The binder covers a surface made of the target's N-terminal strand, a second short strand and the loops around them, where hydrophobic side chains lie among several glutamates. The target comes from the dihydrolipoamide acyltransferase (E2) component of a Novosphingobium pyruvate/2-oxoglutarate dehydrogenase complex, and the binder is a nanobody. All structures and binding effects described here are computed, not measured.

Target sequence: MAVEILLPQTTPTAQRDRVTRWFAHDGDTVREGEPLFALESGNNTIAAPASGVLKINASSDASYEVGTVLGYID

Starting binder: QVQLQESGGGLVQAGSSLRLACAATGSTSHIFIMGWYRQAPGKQRGMVAIILIGGITDYADSVKGRFTISRDNAKNTVYLQMNSLKPEDTATYYCHALRWRFRGRRASVEVYWGQGTQVTVSS

Structure prediction before any mutation:
Amino acid sequence: MAVEILLPQTTPTAQRDRVTRWFAHDGDTVREGEPLFALESGNNTIAAPASGVLKINASSDASYEVGTVLGYID
Amino acid sequence: QVQLQESGGGLVQAGSSLRLACAATGSTSHIFIMGWYRQAPGKQRGMVAIILIGGITDYADSVKGRFTISRDNAKNTVYLQMNSLKPEDTATYYCHALRWRFRGRRASVEVYWGQGTQVTVSS
């Protein structure tokens, strides 16, 4: 069952954030809890929510609305 | 909802040690990072140490070798052992947690902060 990865809201009023980088590549196998991507706001590192094969929809160094599907883990 | 409660702050002399604790209560499933940030007067809040659920840790350069973060998974509690304290470590220390929230197949992140505990290091 694929897990959708949504761009998180890091402050109560945030509407957008920038994905500064991904720590894995499209098609990589990732494990739950390992670093997955970084956000500009607060220099937050976001861990993988599940183990599986990563599909990246959102390029690095780009800004998106909170709730945008950044990718999947299947 | 997650509540974070810090403890262990205080006033100590340079060279001393302190141990901070942060207990997470409430909806604590799927917390994937806990850690500590600090803010001194006139400075921005900055990362001190974080620990991921898999055990990976990261530290600010200024504290490497002196501070150690650890986690008691059974108690949902993170600790910061602070050795060889310096006056420049003086700050309010905030517990920090990130939690996955699942609504069906959708995973989003919730961000939590504690109220802060004061650490003051006198020379």

Numbering is sequential along each chain and follows no antibody scheme. Every swap is on the binder, and each mutant is compared with the baseline, the best design so far.

F32N with R106Y appears unfavorable to predicted binding. In the baseline, F32 in CDR1 rests on target I46 and A47, while R106 in CDR3 lies against target L6 and forms a salt bridge with target E4. The mutant gives up a hydrophobic ring and a positive charge together. Its placement on the target is uncertain, so neither loss can be singled out.

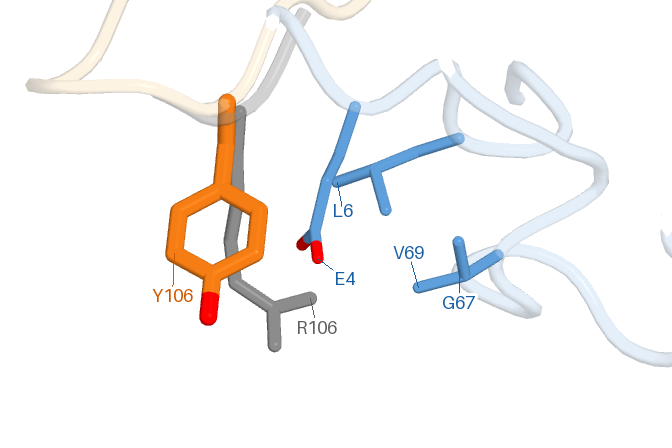
R106Y near target E4 and L6, with the old side chain in gray, the new one in orange and target residues in blue. Only one of the repeated predictions is pictured each time, with dashes for its possible hydrogen bonds; the description keeps to bonds found in a majority of the models.

F32Y, F102D and R106Y together send predicted binding far below the baseline. Position 32 keeps a ring but gains a hydroxyl, and position 106 loses its charge. In CDR3, an aspartate replaces the F102 ring that covers target P49, plausibly a poor match for a nonpolar proline. The model yields no reliable complex in which to check this.

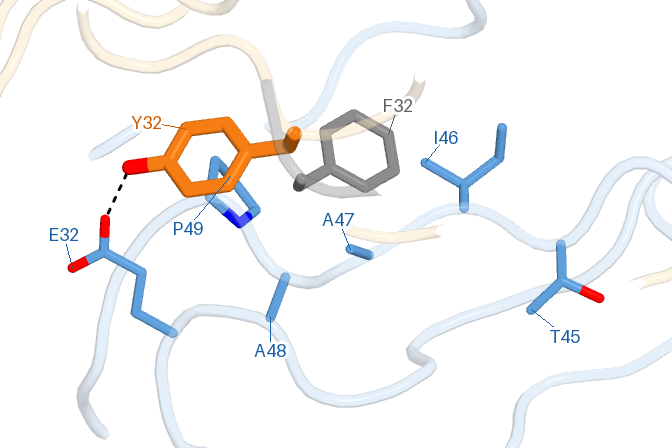
F32Y with target I46, A47 and their neighbors.

For L98T with R106H, the computed verdict is detrimental. L98 in CDR3 only grazes target N44, T45 and I46, and threonine is shorter still. Histidine, mostly uncharged, is unlikely to reproduce the salt bridge to target E4. Both points are inferences, since the mutant has no dependable bound arrangement.

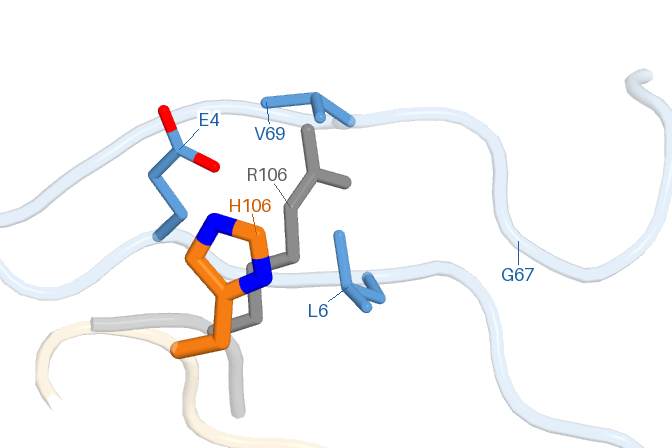
R106H beside target E4 and L6.

The combination of R106V, A107P and V111I seems to hurt binding in the prediction. Binder A107 forms backbone hydrogen bonds with target E4 and L6, as a paired strand does, and proline lacks the amide hydrogen such pairing uses. The mutant also removes the charge at 106 and enlarges V111, which contacts target T10. Its position is unresolved, and the causes cannot be separated.

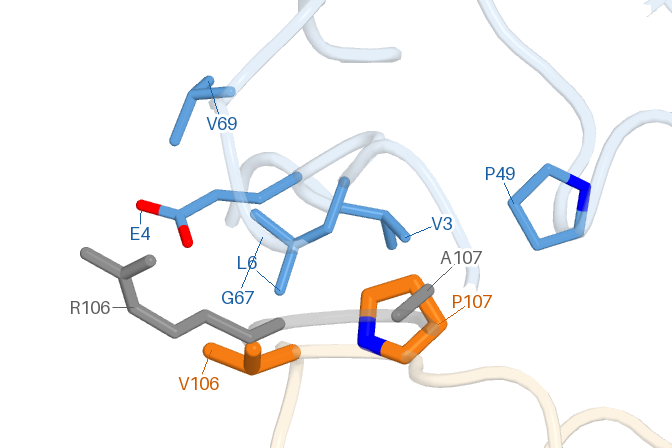
A107P and R106V near target E4, L6 and P49.

With F32V and W100L, modelled binding weakens. W100 in CDR3 spans target I46 through P49 and hydrogen-bonds to the backbone of target A47, next to binder F32. Shrinking both aromatic residues probably leaves this patch poorly covered, although no trustworthy pose emerges.

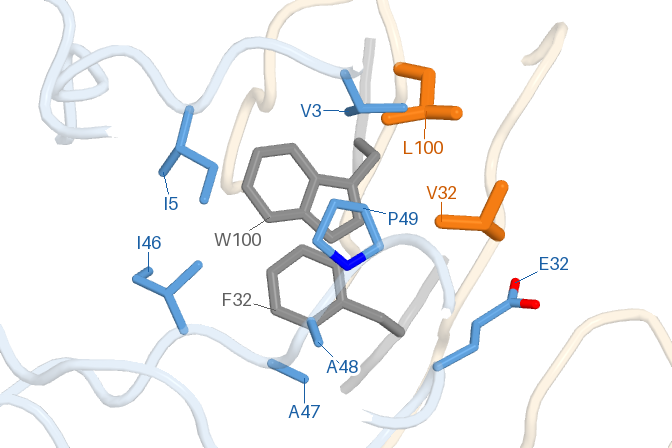
W100L and F32V near target I46, A47, A48 and P49.

L98M appears favorable to predicted binding. Where leucine only brushes the target strand, methionine settles against target N44 and I46, probably because its longer, flexible chain can close the gap. Elsewhere, binder I53 gains contact with target G33, and binder W100 leaves target A48. L98M enters the baseline.

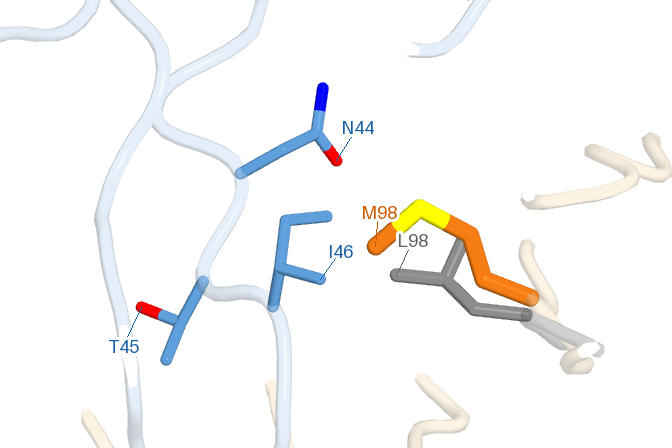
L98M with target N44, T45 and I46.

W100F with R105V brings predicted binding down. Phenylalanine still covers target A47 and P49 and adds A48, but loses target I46 and the hydrogen bond to A47. Valine at 105 in CDR3 keeps the backbone bond to target E4 and touches target M1, but cannot retain arginine's salt bridge with E4. The backbone bond from binder A107 to target L6 also disappears, as does the binder I53 contact. Either swap could be responsible.

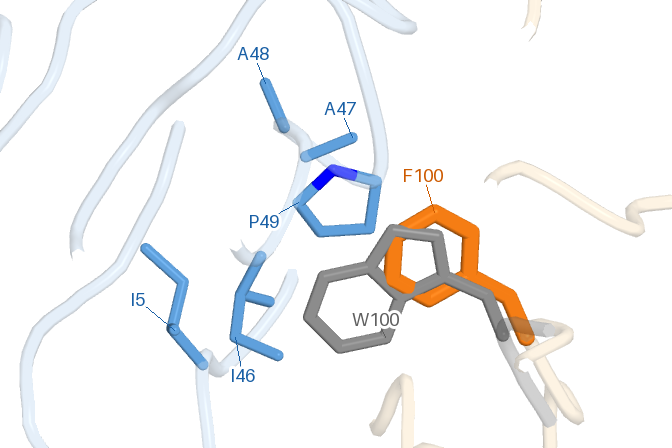
W100F beside target I46, A47, A48 and P49.

The computed verdict on G54L with R101L is beneficial. Glycine 54 in CDR2 makes no lasting contact, whereas leucine lies against target G33 and E34. Position 101 stays off the target with either residue. The added packing is the likelier cause, though neither swap is tested alone. Binder W100 trades target I46 for A48, and binder R105 gains target A2 while losing its salt bridge with target E4. Both swaps are kept.

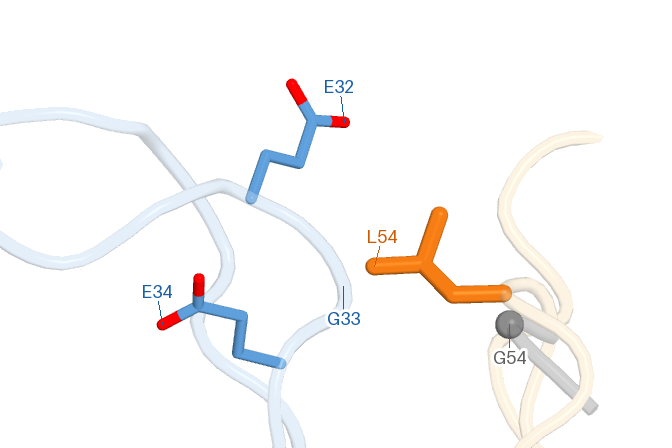
G54L next to target E32, G33 and E34.

F102K seems to hurt predicted binding. Lysine keeps contact with target P49, adds a hydrogen bond to its backbone and forms a salt bridge with target E32. The new bonds do not explain the decline. An aromatic face on the proline may simply be worth more than exposed polar interactions that compete with water.

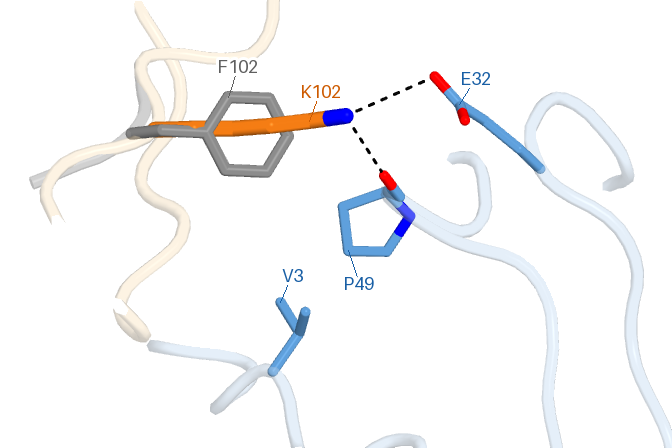
F102K with target V3, E32 and P49.

With L52I, modelled binding weakens. This CDR2 position keeps its contact with target P35 and adds target T45, but binder framework residue Y37 loses its hydrogen bond to target N44. Branching closer to the backbone may shift how the binder sits, at a cost the extra packing does not repay.

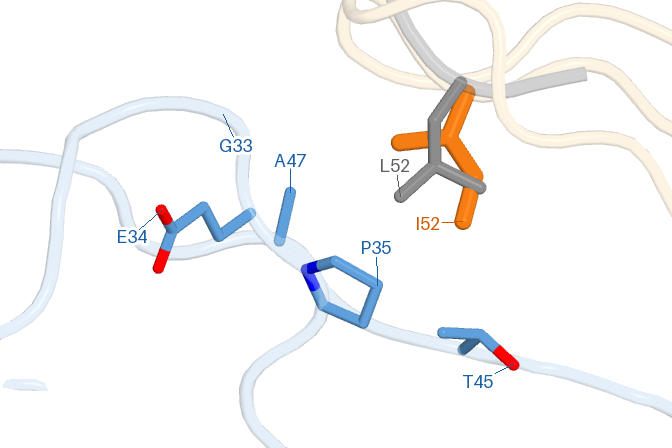
L52I beside target P35 and T45.

S108T appears favorable to predicted binding. Serine in CDR3 rests on target L6, whereas threonine only skims target L6, L7 and P8, so the contacts do not account for the gain. Threonine favors an extended backbone and may steady the strand pairing at neighboring binder A107. The swap is carried forward.

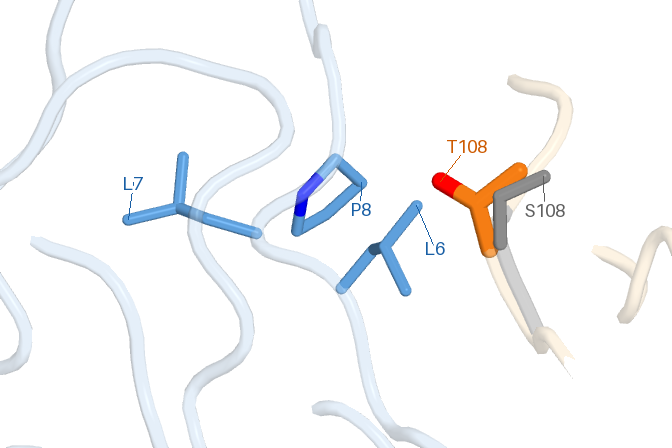
S108T along target L6, L7 and P8.

F32L, F102S and A107R together drive predicted binding sharply down. Leucine holds target A47 but loses I46, and serine lets go of target P49. Arginine at 107 reaches target V3 and P49 but keeps only the backbone bond to target E4, losing that to L6. Binder I33 and W100 pick up target I46, while binder Y37 and L52 each lose a contact. Thinner aromatic packing and weaker strand pairing may both contribute.

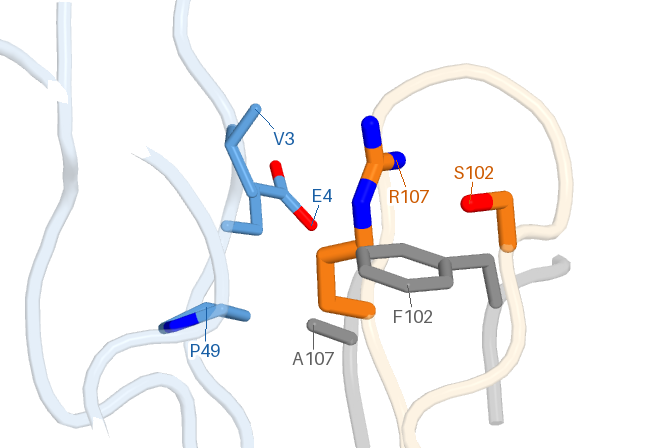
A107R and F102S near target V3, E4 and P49.

For H30K, I33V and W100F, the computed verdict is beneficial. In CDR1, lysine comes just within reach of target E32, where histidine makes no steady contact, and valine grazes target T45 as isoleucine does. F100 covers target A47, A48 and P49 but gives up tryptophan's hydrogen bond and its contacts with target E32 and G33. Charge attraction at position 30 may help, but the contacts do not clearly explain the gain. The tryptophan hydrogen bond appears dispensable here, and all three swaps join the baseline.

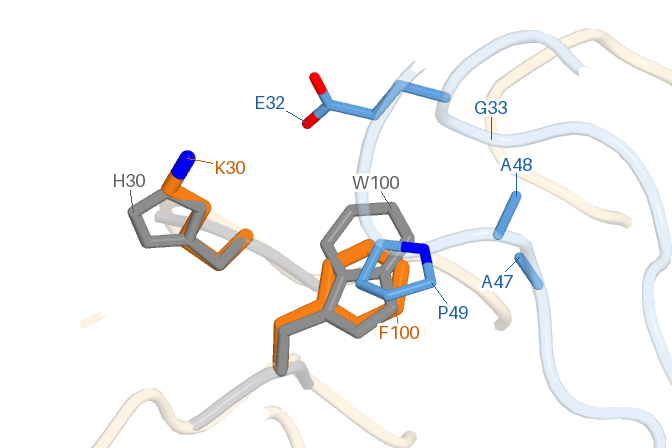
W100F and H30K with target E32, A47, A48 and P49.

R106Y alone seems not to matter for predicted binding. Tyrosine lies on target E4 and L6 as arginine does, and the lost salt bridge is replaced by one from binder R105 to target E4. Binder T108 also gains packing on target L6. This apparent compensation suggests that position 106 need not be charged in this background. The baseline keeps R106.

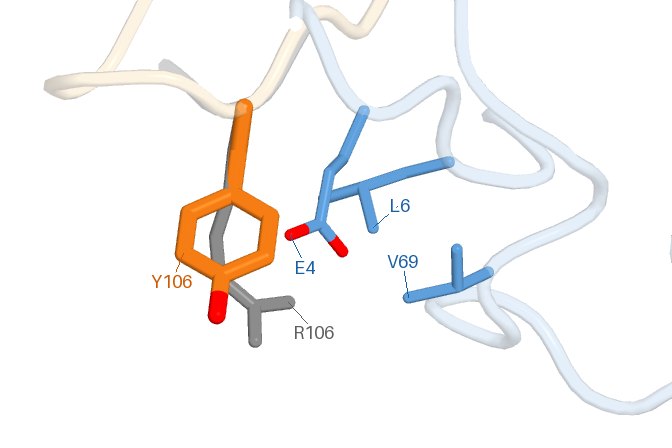
R106Y against target E4 and L6.

With R99S and V111T, modelled binding weakens. Position 99 in CDR3 has no stable target contact before or after. V111 rests on target T10, but threonine only brushes target Q9 and T10. Three other interactions go: the hydrogen bond from binder H96 to target N44, the backbone bond from binder A107 to target L6, and the packing of binder V109 on target I46.

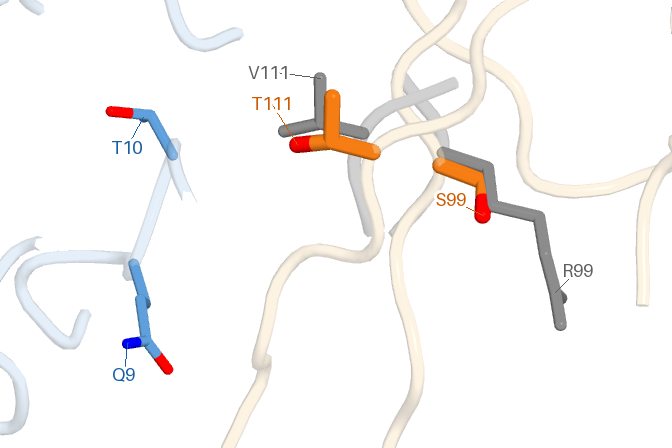
V111T and R99S, shown with target Q9 and T10.

V111T by itself appears unfavorable to predicted binding, so R99S is not needed for a decline. The grip on target T10 again loosens, and the same binder A107 and V109 interactions vanish, although binder M98 now reaches target T10. Replacing a methyl with a hydroxyl preserves size, which suggests that valine's nonpolar surface helps hold this stretch of CDR3 in place.

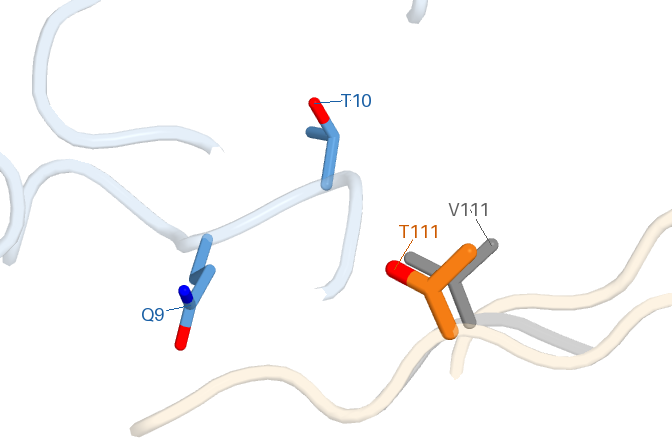
V111T near target Q9 and T10.

I53V with V111T leaves predicted binding below the baseline. Valine in CDR2 sits against target G33, which isoleucine only grazes. Binder K30 gains a salt bridge with target E32, and binder F100 reaches target I46. These additions apparently fail to offset the familiar losses at binder 107, 109 and 111, and the effect of I53V alone remains unknown.

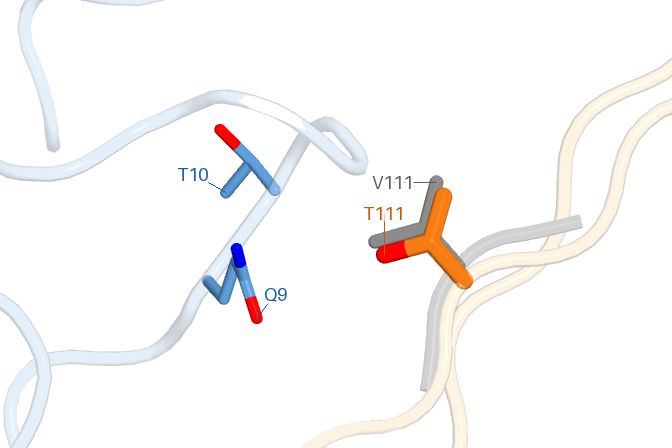
V111T from the I53V double mutant, with target Q9 and T10.

The computed verdict on L52E is strongly detrimental. Leucine in this baseline covers target P35 and T45, whereas glutamate makes only glancing contact with target G33 and P35. Binder L54 loses target G33 and E34, and binder Y37 loses its packing on target G42. A negative charge on a nonpolar patch close to target E34 probably pushes CDR2 away.

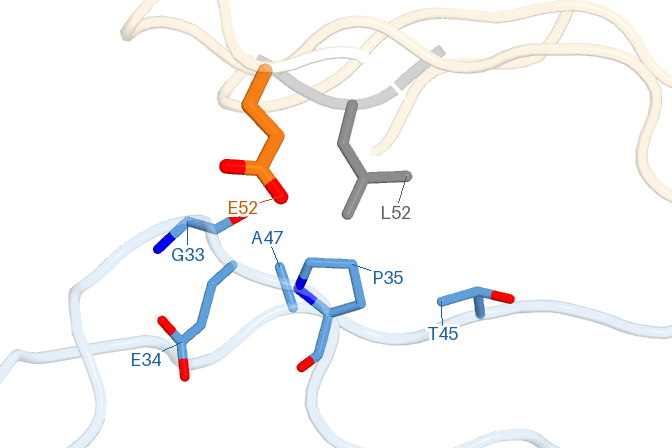
L52E among target G33, E34, P35 and T45.

F32M with R106W seems to hurt predicted binding severely. Methionine replaces the ring on target I46 and A47, and a bulky tryptophan replaces the arginine on target E4 and L6. No credible complex is obtained. The tolerance for tyrosine at 106 casts suspicion on F32M, but tryptophan is larger and could be at fault too.

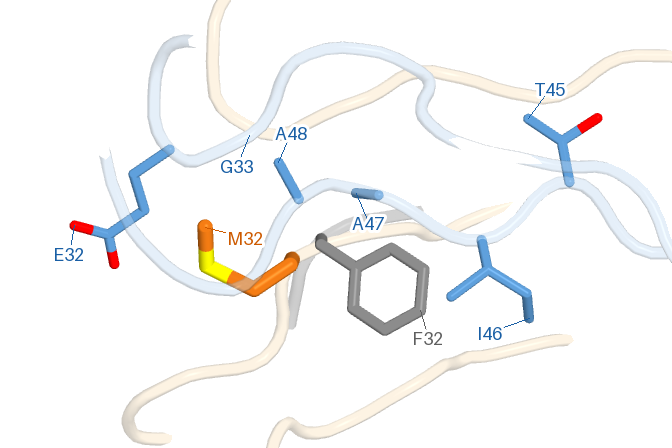
F32M near target T45, I46 and A47.

The best design overall carries H30K, I33V, G54L, L98M, W100F, R101L and S108T. It is predicted to bind far better than the starting nanobody, and its interface is modelled with confidence.

Final binder: QVQLQESGGGLVQAGSSLRLACAATGSTSKIFVMGWYRQAPGKQRGMVAIILILGITDYADSVKGRFTISRDNAKNTVYLQMNSLKPEDTATYYCHAMRFLFRGRRATVEVYWGQGTQVTVSS

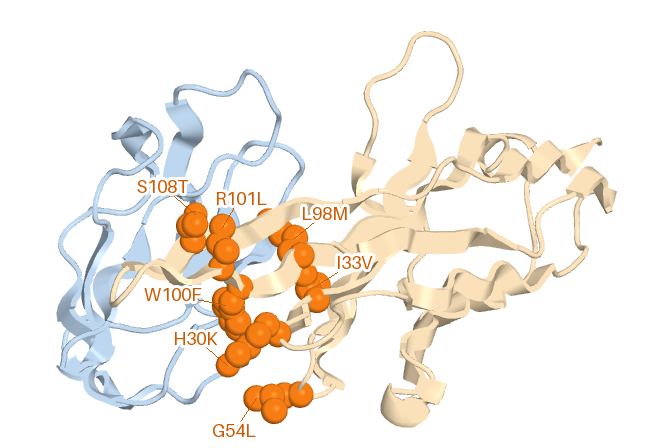
The final complex, with the target in pale blue, the binder in pale orange and side chains that differ from the start as orange spheres.

The predictions favor a binder that pairs CDR3 with the target's N-terminal strand and covers the adjacent surface with hydrophobic side chains. Binder R105 and A107 supply backbone bonds to target E4, and A107 another to target L6. Position 106 packs on those two residues as either arginine or tyrosine, and binder V109 and V111 continue over target P8 and T10. Target I46 through P49 is best served by aromatic rings at binder 32, 100 and 102, with methionine at 98 reaching target N44 and I46. Leucines at binder 52 and 54 cover target G33 through P35, while binder Y37 and H96 hydrogen-bond to target N44. Threonine is preferred to serine at 108.

The predictions disfavor glutamate or isoleucine at 52, lysine at 102 and threonine at 111. Replacing F32 or placing proline or arginine at 107 also looks risky, though these swaps occur only in combination. Added salt bridges do not reliably raise predicted binding, so keeping the backbone pairing and close nonpolar packing appears to matter more.